A phenylalanine sits on an exposed strand of our target, a lipoyl-binding domain-containing protein from Bacillota, with acidic side chains gathered around it. What should an 88-residue minibinder present to such a surface? Every structure and outcome here is a computational prediction, and none comes from an assay.

Target: MIKYSENGLWIKQEDNRYTVGISPKGQDDIGDVSFVELFNQENLTIEDSFMSVEAAKAVTEFVSPLSGKVVAWHTELEDNPEMLNQVDTAVNWIYTLEEVDEAAFASLLDKDLPIVCEKKEGCEN

Starting binder: GPLPANVEAARARLFRDPDGRRMVKVILRYRSRDDGEFRNKRVVLPMRSGEWQEITLPDGQRLAVFVDAPPDVTWNNTLVDFELERLN

Backbone model:
Amino acid sequence: MIKYSENGLWIKQEDNRYTVGISPKGQDDIGDVSFVELFNQENLTIEDSFMSVEAAKAVTEFVSPLSGKVVAWHTELEDNPEMLNQVDTAVNWIYTLEEVDEAAFASLLDKDLPIVCEKKEGCEN
Amino acid sequence: GPLPANVEAARARLFRDPDGRRMVKVILRYRSRDDGEFRNKRVVLPMRSGEWQEITLPDGQRLAVFVDAPPDVTWNNTLVDFELERLN
Repeated sequence: MIKYSENGLWIKQEDNRYTVGISPKGQDDIGDVSFVELFNQENLTIEDSFMSVEAAKAVTEFVSPLSGKVVAWHTELEDNPEMLNQVDTAVNWIYTLEEVDEAAFASLLDKDLPIVCEKKEGCEN
Repeated sequence: GPLPANVEAARARLFRDPDGRRMVKVILRYRSRDDGEFRNKRVVLPMRSGEWQEITLPDGQRLAVFVDAPPDVTWNNTLVDFELERLN
């Protein structure tokens, strides 16, 4: 089951594990990524910053949409930040949580936010 | 501090590894001598406050990093100031 956050993340539930990665909306918001720093927390609370990104359109920190215990970090992103620009969720994932409140997950978005069109020829409203 | 000419960006953070040891993580973006392209490198070092430590990049470039941790740090992914020098 997959959900989305307003800040451009996808969240995939598989049993008691919740993997978080960058959504198409998040990728569009930041553009080509040149620098990633993972904060390596053992536990996250909703709204904790977990990653810093320098990219073509933005220099920003991402905050967690869920609270839980971090059981995995995709540390390869710090050596290969362009993996965040890939469409494959097996590549653009960032961290995995356990001990997540199912009600908090259920409250997340069912669909990613739309990509805002800035009046390019290829953008249709 | 100022970064060496071959380093475009760098950050250092203090943390504890799973065994509780004090560590420093350095992430840097450097210009490779092999092809002139920018590359990223994550380096994890034991914390040796007040000492220079060497980093060898994949292309053979050498750097030295200096970190002096404040006495009150939480060691929970804490951003820290550092000095970075090119050795070759």

We compare each mutant with the template, the best design so far, beginning with this starting binder.

Binder L28, on strand 2, only grazes that phenylalanine, target F35. True or false: the L28->D mutant is predicted to bind less tightly than the template.

Result: True, by a wide margin. No reliable bound arrangement emerges. So faint a contact hardly explains this, but aspartate may destabilize the strand or be repelled by the acidic target.

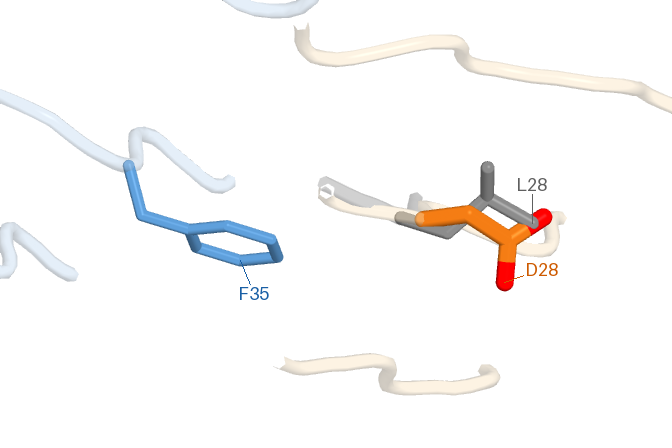
L28->D overlaid on the template's pose near target F35, with the old side chain gray, the new one orange and the target residue blue. Throughout, dashed lines are the polar contacts of just the one model drawn; the text counts only contacts that most of the models share.

Binder K41, on strand 3, brushes target E78 and D79. Suppose we are deciding whether to order K41->Q: does it bind better or worse?

Result: Worse; predicted binding drops. Glutamine keeps only a faint contact with D79. The lysine's charge probably helps near these acids, even without a salt bridge.

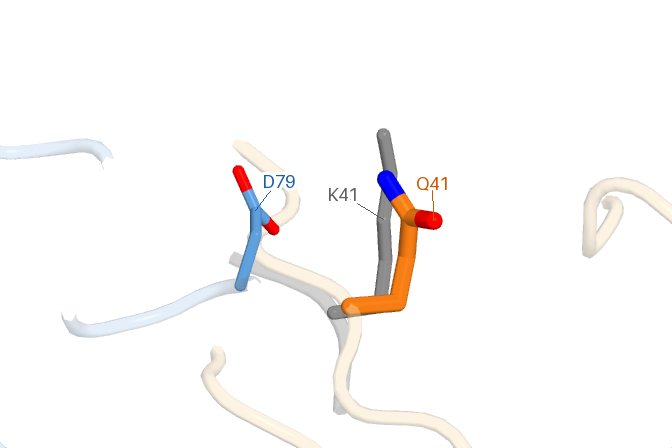
K41->Q beside target D79.

Binder R29, on strand 2, rests against target S34 and F35 and hydrogen-bonds to the S34 backbone. What would you expect from R29->W?

Result: Expect much weaker binding. The mutant cannot be placed on the target with confidence. A rigid indole probably fails to reproduce arginine's reach to the backbone.

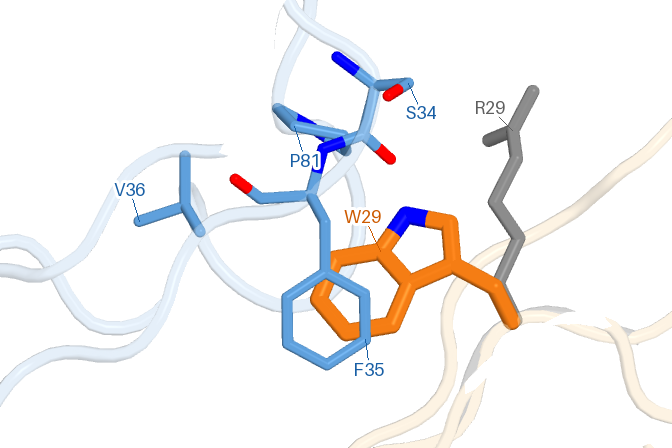
R29->W overlaid on the template's pose, with target S34, F35, V36 and P81.

Return to binder K41, at the fringe of target E78 and D79. Is binding better after K41->H, or not?

Result: Not. It is predicted to be worse, and the binder's placement becomes uncertain. Histidine is mostly uncharged at neutral pH, so both substitutions here suggest that positive charge matters.

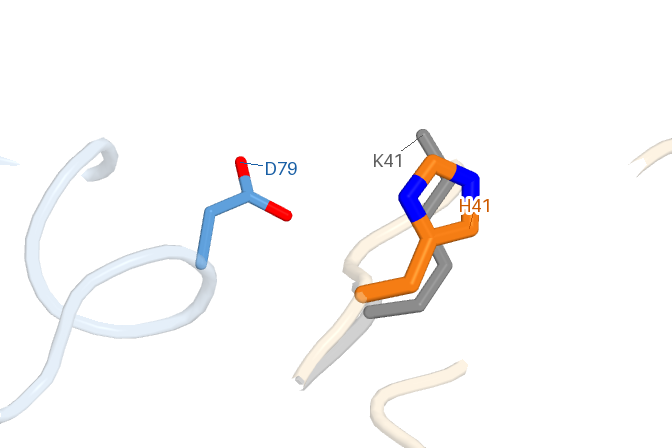
K41->H beside target D79.

Binder K25, on strand 2, forms a salt bridge with target E78 and a hydrogen bond to the backbone of target L38. True or false: K25->F makes a weaker binder.

Result: True, it is predicted to be far weaker, with no convincing complex. A phenyl ring can make neither polar interaction, which likely explains the loss.

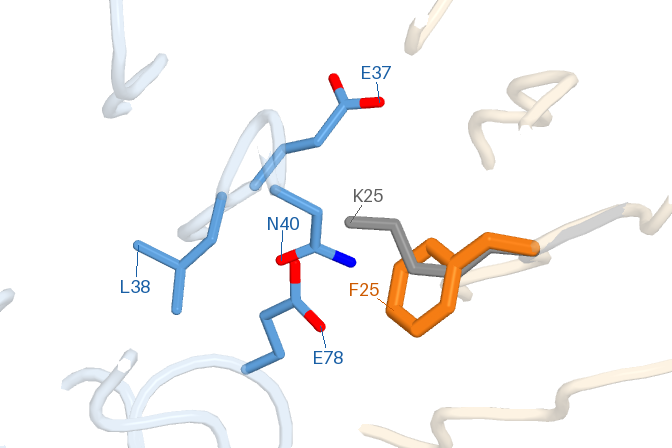
K25->F overlaid on the template's pose, with target E37, L38, N40 and E78.

Binder A9, on strand 1, touches target F35. Would A9->R tighten or loosen the grip?

Result: Tighten it greatly, in the prediction, and this mutant becomes the template. Arginine keeps the F35 contact and adds a salt bridge to target E54, although binder R11 loses its bridge to target E37. The gain may come from a longer side chain covering surface that alanine cannot reach.

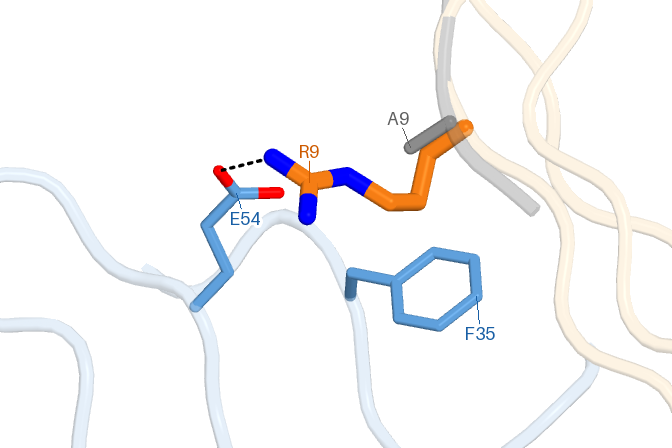
A9->R with target F35 and E54.

Binder R11, on the same strand, lies against target F35 and E37. True or false: the R11->H mutant binds less tightly than the template.

Result: True, computed binding is weaker. Histidine keeps both contacts and even hydrogen-bonds to E37, so the contacts do not explain the drop. Losing positive charge near an acidic surface might.

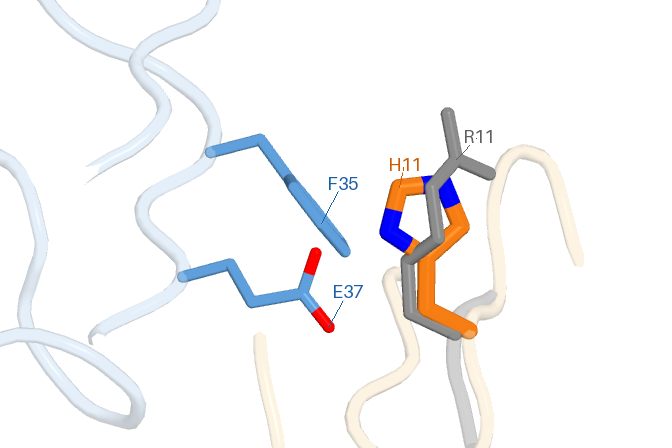
R11->H with target F35 and E37.

Binder L79, on strand 6, scarcely reaches target E37. If we order L79->R, should we expect better or worse binding?

Result: Better; predicted binding improves, and the substitution joins the template. Arginine forms a salt bridge with E37, while binder N77 gains contact with target Q41. Turning a marginal contact into a charge pair is the likely benefit.

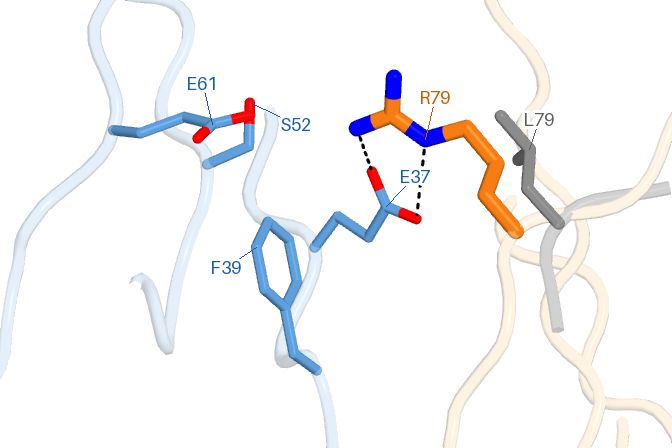
L79->R with target E37, F39, S52 and E61.

Binder N40, on strand 3, hydrogen-bonds to the backbone of target S34 and sits against target D79 and P81. What would you expect from N40->Y?

Result: Expect far weaker binding. Tyrosine keeps those interactions and adds packing against S34, but binder R29 loses its hydrogen bond to the S34 backbone, and binder R9 its packing against target E54. The large ring seems to fit at the expense of other contacts.

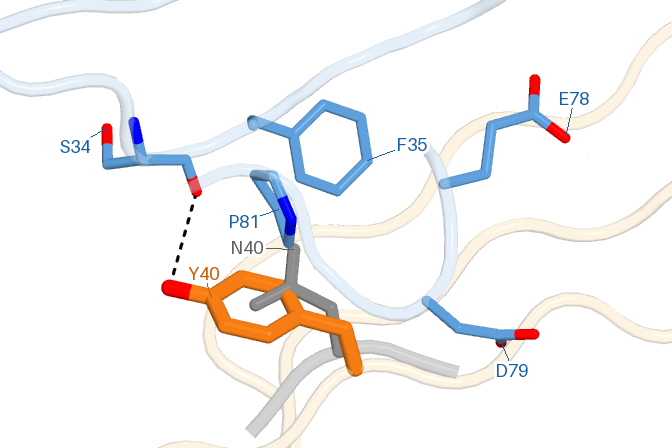
N40->Y with target S34, F35, E78, D79 and P81.

Binder I27, on strand 2, nestles among target F35, E37 and E78. Is binding better after I27->L, or not?

Result: Not better; predicted binding is about unchanged, and the template keeps isoleucine. Leucine touches the same residues, suggesting that either aliphatic shape can fill this space.

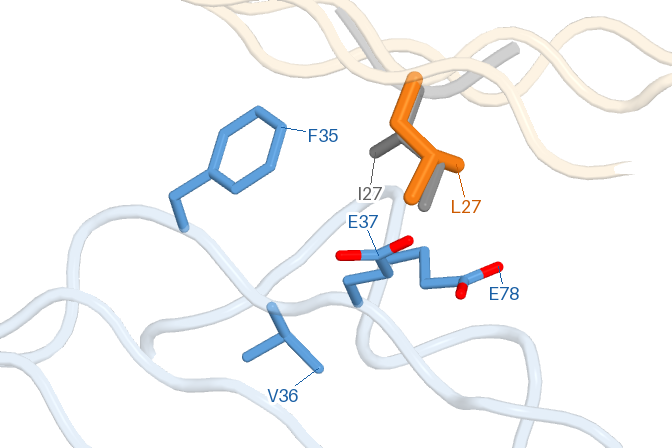
I27->L with target F35, V36, E37 and E78.

Binder R42, on strand 3, leans on target T75, forms a salt bridge with target E78, and hydrogen-bonds through its own backbone to target D79. True or false: R42->K weakens binding.

Result: False; modelled binding barely shifts, and arginine stays. Lysine loses the salt bridge, keeps the E78 packing and the D79 bond, and gains a hydrogen bond to the T75 backbone. Binder N77 also parts from target Q41. These changes may roughly cancel.

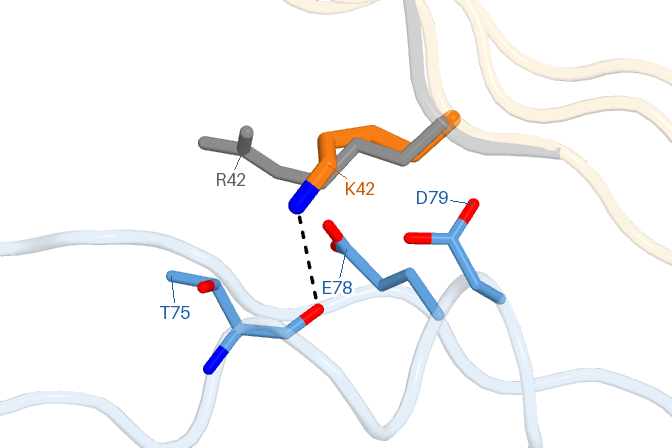
R42->K with target T75, E78 and D79.

Binder R9 lies across target F35 and E54, forming a salt bridge with the latter. Would R9->L tighten or loosen the grip?

Result: Neither, by the prediction, so the template keeps arginine. Leucine contacts both residues without the salt bridge. That suggests arginine's advantage over alanine owes more to packing than to charge.

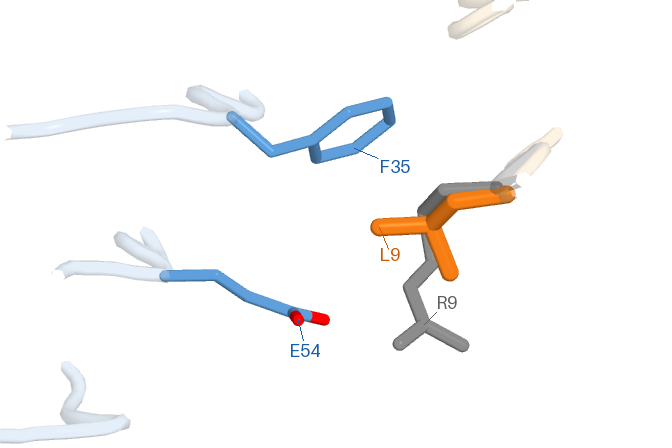
R9->L with target F35 and E54.

Binder R79 pairs its charge with target E37. True or false: the R79->E mutant binds less tightly than the template.

Result: True, it is predicted to bind less tightly. Glutamate makes no lasting contact with the target. Reversing the charge removes the salt bridge and probably adds repulsion from E37.

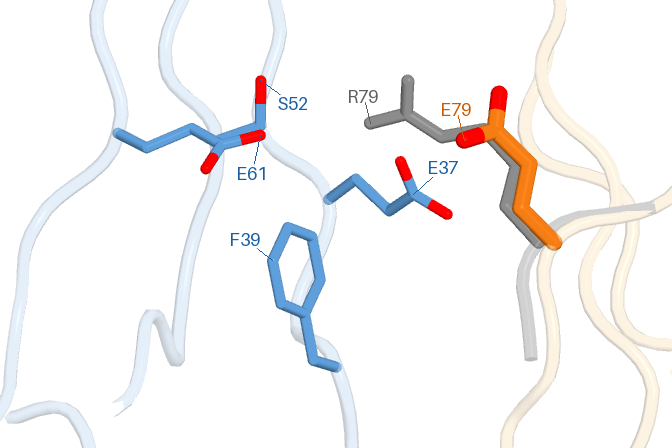
R79->E with target E37, F39, S52 and E61.

Binder R13, on strand 1, rests on target E37 and F39 and forms a salt bridge with E37. Before we order R13->F, would you bet on better or worse binding?

Result: Worse; predicted binding falls sharply. Phenylalanine touches only E37. Binder R11 loses its packing against E37, and binder N77 trades contact with target Q41 for a hydrogen bond to the backbone of target L38. The lost charge pair and F39 contact are the likely costs.

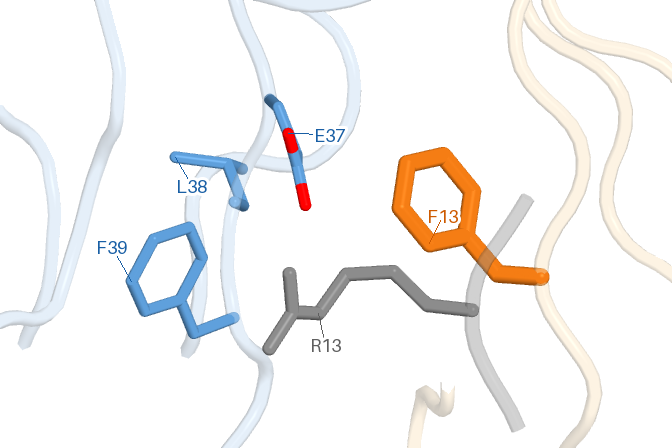
R13->F with target E37, L38 and F39.

Consider binder R9 again, covering target F35 and paired with target E54. What would you expect from R9->W?

Result: Expect much weaker binding. No trustworthy bound structure appears. Since arginine and leucine both suit this position, tryptophan is probably too broad and rigid for the space.

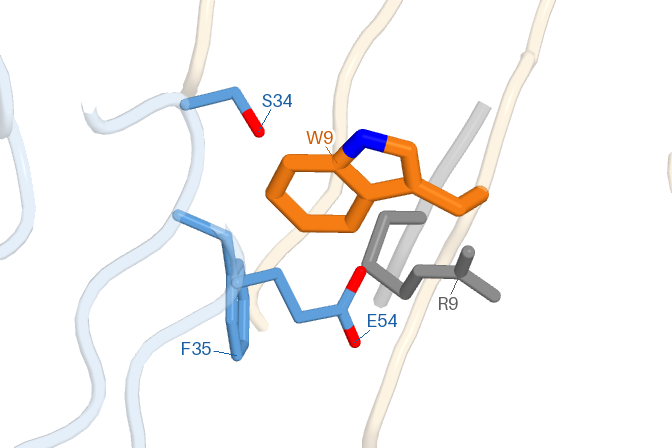
R9->W overlaid on the template's pose, with target S34, F35 and E54.

Binder N77, on strand 6, touches target loop residues F39 and Q41 and hydrogen-bonds to the F39 backbone. Would N77->G tighten or loosen the grip?

Result: Tighten it, the prediction says, and this mutant becomes the template. Glycine only skims target F39 and N40, but neighboring binder N76 now meets Q41 and hydrogen-bonds to the backbone of target E42. Glycine's small size and flexibility may let N76 settle against the target loop.

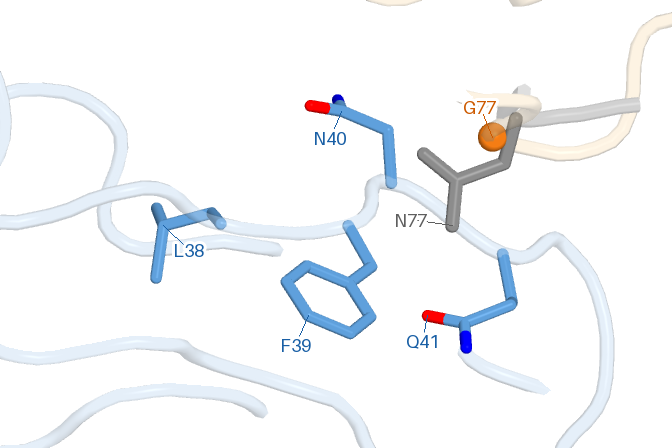
N77->G with target L38, F39, N40 and Q41.

The best design overall is A9->R + N77->G + L79->R. It is predicted to bind far better than the starting binder, through a confidently modelled interface.

Final binder: GPLPANVERARARLFRDPDGRRMVKVILRYRSRDDGEFRNKRVVLPMRSGEWQEITLPDGQRLAVFVDAPPDVTWNGTRVDFELERLN

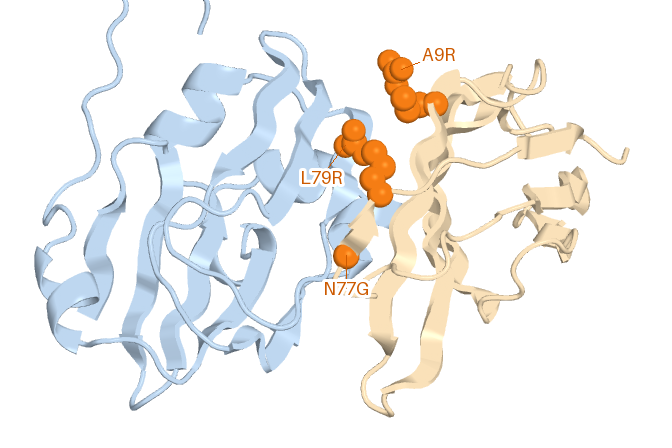
The whole final complex, with the target pale blue, the binder pale orange and the side chains that differ from the start as orange spheres.

So what does this target want? The predictions favor a positively charged sheet with well-fitted packing around target F35. For that packing, they favor arginine or leucine at binder position 9 and isoleucine or leucine at 27. Facing target E37, they favor arginines at binder positions 11, 13 and 79. Near target E78 and D79, they favor lysines at binder positions 25 and 41, with either arginine or lysine at 42.

They also favor hydrogen bonds to the target's backbone: from binder R29 and N40 to target S34, from binder K25 to target L38, and from binder N76 to target E42, apparently helped by glycine at binder position 77. On the binder, they argue against acids at 28 and 79, against giving up the charge at 11 or 41, and against the bulky aromatics tried at 9, 13, 25, 29 and 40.